The target is an RloB domain-containing protein from Puniceicoccales.

Target sequence: MSRSNPFNQKTRQIQHTTLIVVEGDTELALVKYLRALCGRNCGTRVSPENAHGGSGDVVLEMAIKLGKDFDARACIYDMDRAPKLKKHIRKAKQLGIHEIKSTPCIEALLLEILGEKVPASTDDCKRAMQRILGEDSLTEIPTFEKYFPKELIERRKSEVPQLDVLMGLINRNSKK

Starting minibinder sequence: QDDEEYAFRKAYQYMYKSALKKRKNGEADEEDEEFIKEFREYLKEALELYKKEGKSGSKGSKLLKKLLKLN

All structures and binding outcomes here are computed predictions, and none has been measured.

Would E34->K + E53->A hurt how this binder sticks to the target? Yes, it is predicted to hurt badly. In the starting design, binder E34 grazes target R40 and binder E53 hydrogen-bonds to target S4. The mutant cannot be placed reliably on the target. Lysine may repel the arginine, and alanine cannot make the side-chain hydrogen bond, so either mutation could be responsible. The starting sequence remains the working design.

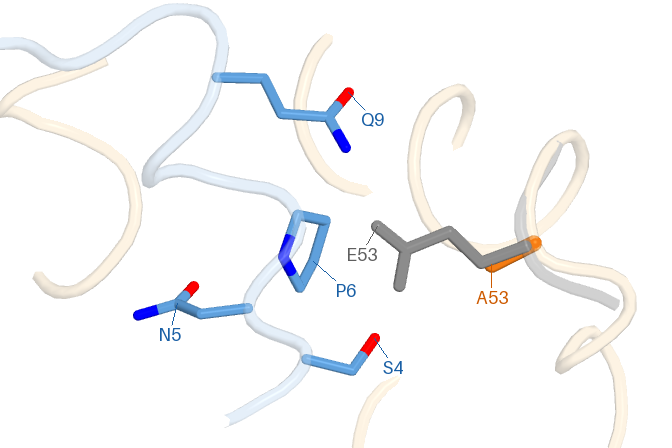
Binder E53->A laid onto the earlier pose near target S4, N5, P6 and Q9, with the old side chain gray, the new one orange and target residues blue. In every panel, a dashed line is a polar contact in that particular model; the discussion ignores those that don't recur across predictions.

How would you characterise the binding outcome of D3->E + A11->W? Predicted binding is severely impaired, and the pair is dropped. Binder D3 only brushes target N5, whereas A11, in the binder's second helix, nestles against target T17, D69 and F70. No dependable pose emerges for the mutant. The likelier cause is that tryptophan cannot fit where alanine's methyl group sits, although it is not tested alone.

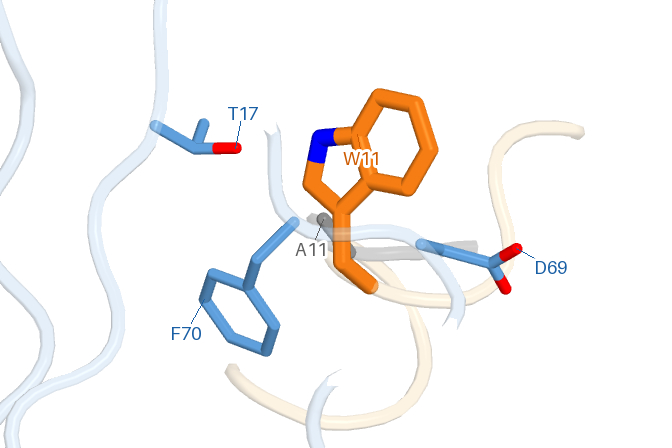
Binder A11->W beside target T17, D69 and F70.

Would E4->L count as an affinity-maturing mutation? No, predicted affinity stays about flat. This position in the binder's first helix trades a faint contact with target N5 for one with target F7, while binder Y50 comes away from target P6. Those contacts seem to matter little, and the working design keeps E4.

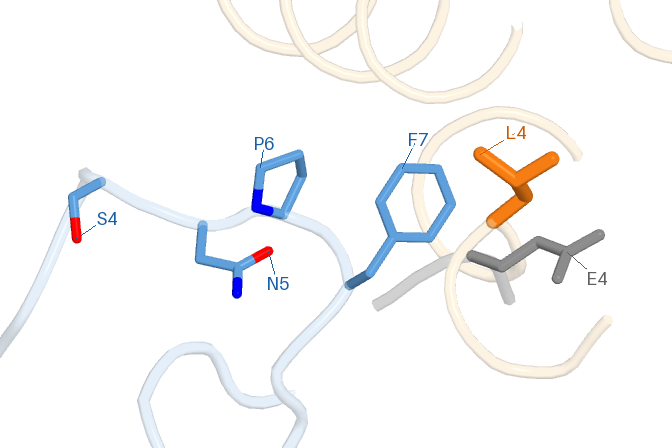
Binder E4->L near target S4, N5, P6 and F7.

Does E4->N help or hurt? Neither, by prediction. The asparagine makes no lasting contact with the target, and a new salt bridge between binder E31 and target R45 brings no evident benefit. Acidic, hydrophobic and neutral polar side chains fare alike here, suggesting a peripheral position. E4 stays.

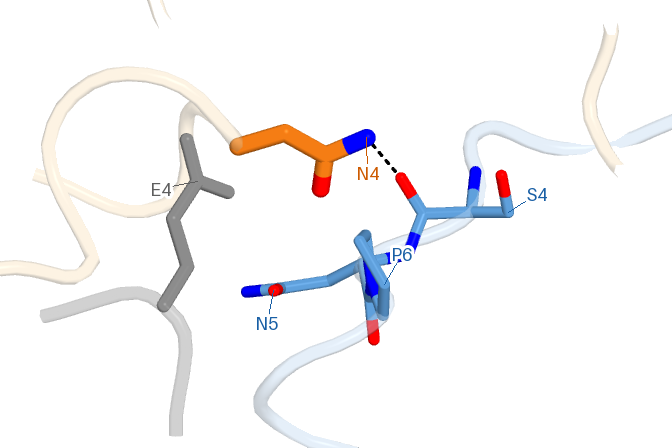
Binder E4->N near target S4, N5 and P6, with the old binder laid onto the new pose.

Would L49->F + Y50->R strengthen the binder's grip? No, modelled binding stays roughly where it was. In the binder's third helix, L49 skims target Q9 and Y50 rests on target P6, but neither replacement holds a steady contact. The pose shifts and binder K22 gains a salt bridge to target E49, so the lost contacts may be dispensable or compensated. The pair is not kept.

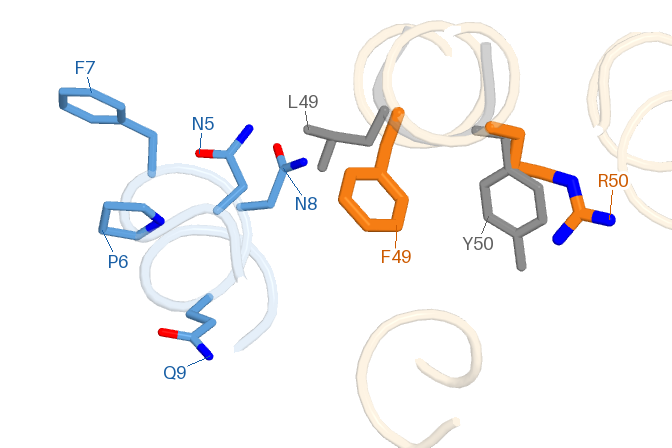
Binder L49->F + Y50->R beside the target stretch from N5 to Q9.

What would you predict for target engagement with D3->L + E31->F? Probably stronger engagement. Binder L3 brushes target N5 just as the aspartate does. In the third helix, binder E31 lies against target R35, and F31 extends that packing to target A36, although binder D29 loses its salt bridge to target K32. An aromatic ring can cover both an arginine's hydrocarbon stem and an alanine's methyl group, which makes F31 a plausible but unproven source of the gain. Both mutations enter the working design.

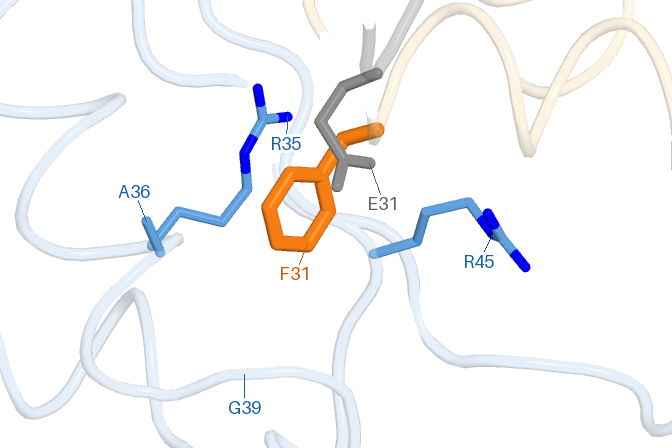
Binder E31->F with target R35, A36, G39 and R45.

Would Y6->W + A46->W weaken the binder's hold? No, it is expected to have no real effect. Binder W6 adds target Q13 to the tyrosine's packing against target I14. Binder W46 leans on target P6 and F7, where alanine hardly reaches F7. Binder R9, K10 and A11 also gain polar contacts with target D69, while R9 loses its hydrogen bond to the backbone of target Q15. Added contacts need not make a better design, and neither tryptophan is retained.

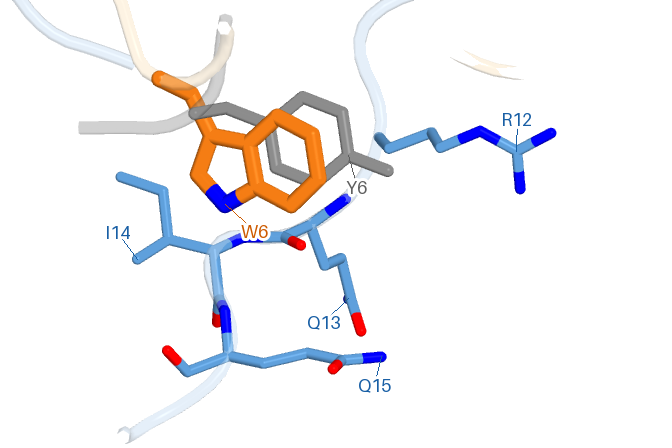
Binder Y6->W alongside target R12, Q13, I14 and Q15.

What is the binding outcome of R9->S? Predicted binding is essentially unchanged. From a binder loop, R9 hydrogen-bonds to target T17 and the Q15 backbone and forms a salt bridge with target D71. Serine merely grazes target I14. New contacts may make up the difference, as binder Y6 bonds to the backbone of target R12 and binder Y12 settles against target I14. The working design keeps R9.

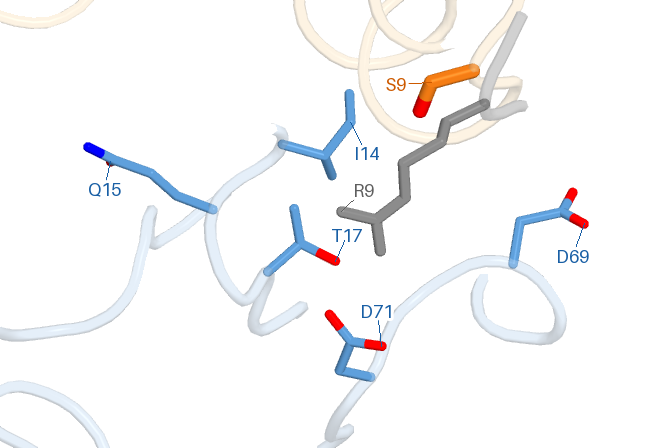
Binder R9->S with target I14, Q15, T17, D69 and D71.

Would K10->N + Y12->Q mature affinity? No, it erodes predicted affinity. In the second helix, binder N10 preserves the lysine's packing against target D69 and adds a hydrogen bond to it. Binder Q12, however, gives up the tyrosine's packing on target T17 and its bond to the target's Q15 backbone, leaving only glancing contacts. Binder R9 loses its bond to that backbone too. The missing aromatic side chain is the likelier cause, though the two mutations are not separated. Both are discarded.

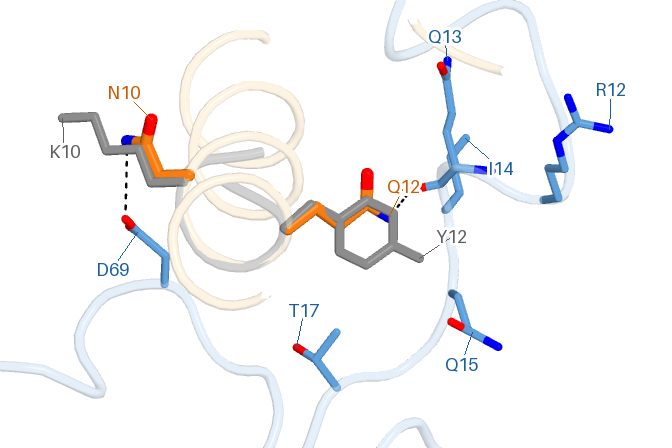
Binder K10->N + Y12->Q with target residues including I14, Q15, T17 and D69.

Does A11->H + F35->Y help or hurt? It hurts greatly in the prediction, and no convincing bound arrangement is found. Binder F35 lies against target R45, where an added hydroxyl might interfere. Yet this is another heavy loss involving a larger residue at binder position 11, which points toward crowding against target T17, D69 and F70. The working design is unchanged.

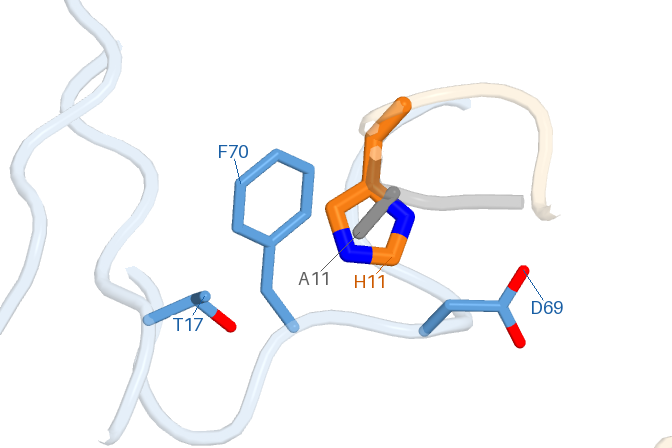
Binder A11->H beside target T17, D69 and F70.

Would Y6->R + R9->T tighten the grip on the target? No, computed binding stays about level. Binder R6 keeps the tyrosine's contact with target I14, extends along target R12 and Q13, and hydrogen-bonds to the R12 backbone. Binder T9 loses the arginine's polar contacts and makes no steady ones of its own. Gains may offset losses, or both positions may simply be tolerant. Neither mutation is carried forward.

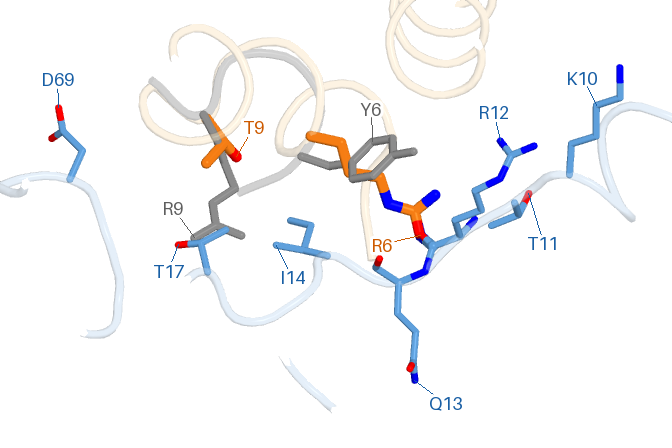
Binder Y6->R + R9->T with target residues including R12, Q13, I14, T17 and D69.

What should Y14->F do to target engagement? It is predicted to strengthen it. In the second helix, binder Y14 packs against target E49, L66 and F70 and hydrogen-bonds to E49. Phenylalanine keeps the packing without that bond, and binder R9 and K10 gain hydrogen bonds to target D69. Burying a hydroxyl means stripping away its water, and in this partly hydrophobic site the bond may not repay that cost. F14 joins the working design.

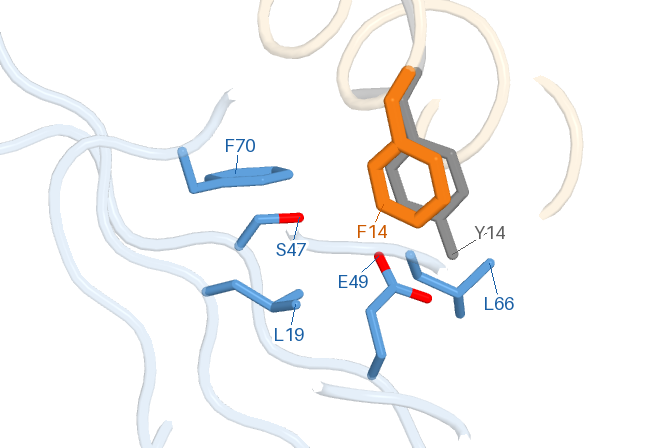
Binder Y14->F among target L19, S47, E49, L66 and F70.

Would M15->G hurt how the binder sticks? Yes, the predicted loss is large. Binder M15 reaches from the second helix across target T17, R45, S47 and F70, whereas glycine scarcely meets S47. Binder A11 gains contact with target T17, but binder K22 loses its salt bridge to target E49. Removing the side chain probably leaves a gap in the interface, and glycine may also loosen the helix. M15 stays.

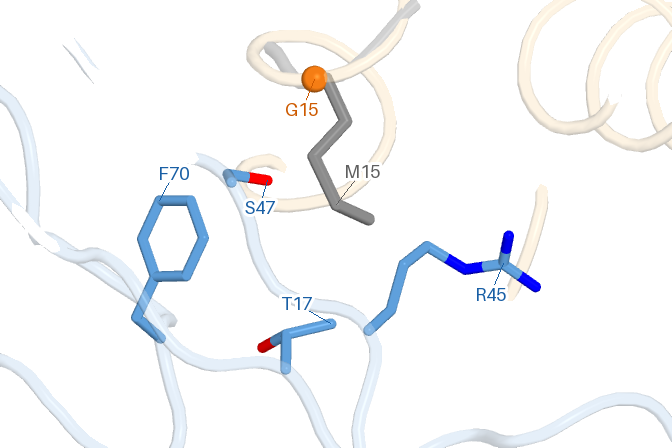
Binder M15->G facing target T17, R45, S47 and F70.

How would you describe binding after D2->S? It is predicted to be much the same. Neither residue at this binder loop position keeps in contact with the target. The pose shifts, bringing binder Q1 and R9 against target I14 while binder R9 and K10 lose their hydrogen bonds to target D69. The exchange appears about even, and the mutant is set aside.

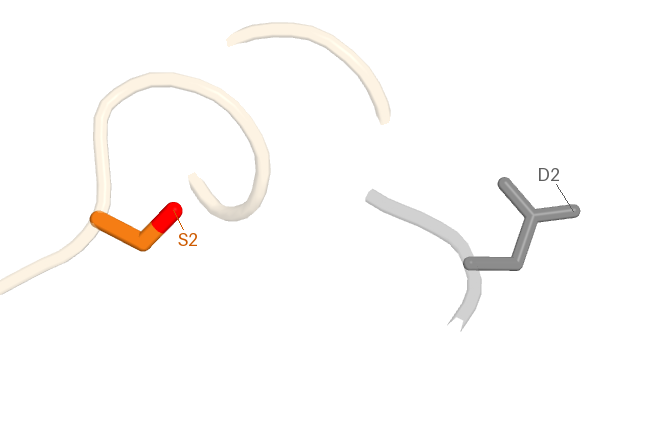
Binder D2->S, with the old binder laid onto the new pose and no target residue close enough to draw.

Would R9->H + F31->W be considered affinity-maturing? Yes, predicted affinity improves. Binder H9 packs against target I14 in place of the arginine's polar contacts with target Q15, D69 and D71. Binder W31 covers target R35, A36 and R40, as F31 does in the working design. The pose shifts, with binder Y6 gaining contacts to target R12 and binder A11 replacing M15 against target T17. The broader ring may suit the two arginines better, but the contacts do not settle which mutation helps. Both are kept.

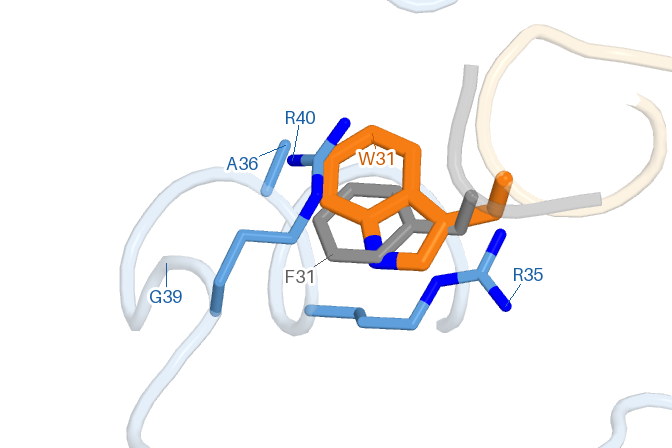
Binder F31->W with target R35, A36, G39 and R40.

The best design overall carries D3->L + R9->H + Y14->F + E31->W. It ranks far above the starting sequence in predicted binding, and its interface is modelled with confidence.

Final binder sequence: QDLEEYAFHKAYQFMYKSALKKRKNGEADEWDEEFIKEFREYLKEALELYKKEGKSGSKGSKLLKKLLKLN

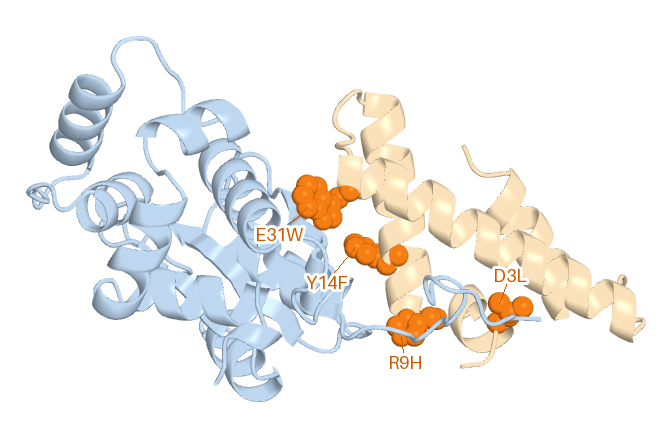
The whole final complex, with the target pale blue, the binder pale orange and side chains that differ from the start as orange spheres.

What, then, does this target want from a binder? The predictions favor a second helix fitted closely to the surface around target T17 and F70. On the binder, that means a small alanine at 11, a tyrosine at 12 that both packs and bonds to the target backbone, phenylalanine rather than tyrosine at 14, and a space-filling methionine at 15. They also favor designs with an aromatic residue at binder position 31, against target R35, A36 and R40.

Polar contacts surround this packing in the final model. Binder S18 and K22 meet target E49, while binder D29, E30, E34, E38 and E45 pair with the target's basic K32, R35, R40, R45 and R12. Binder positions 2, 4, 6, 9, 46, 49 and 50 appear tolerant of the substitutions tried. The predictions argue most directly against glycine at 15. With less certainty, because the evidence comes from paired mutations, they also discourage bulk at 11, losing the ring at 12, and combining a positive charge at 34 with the loss of E53.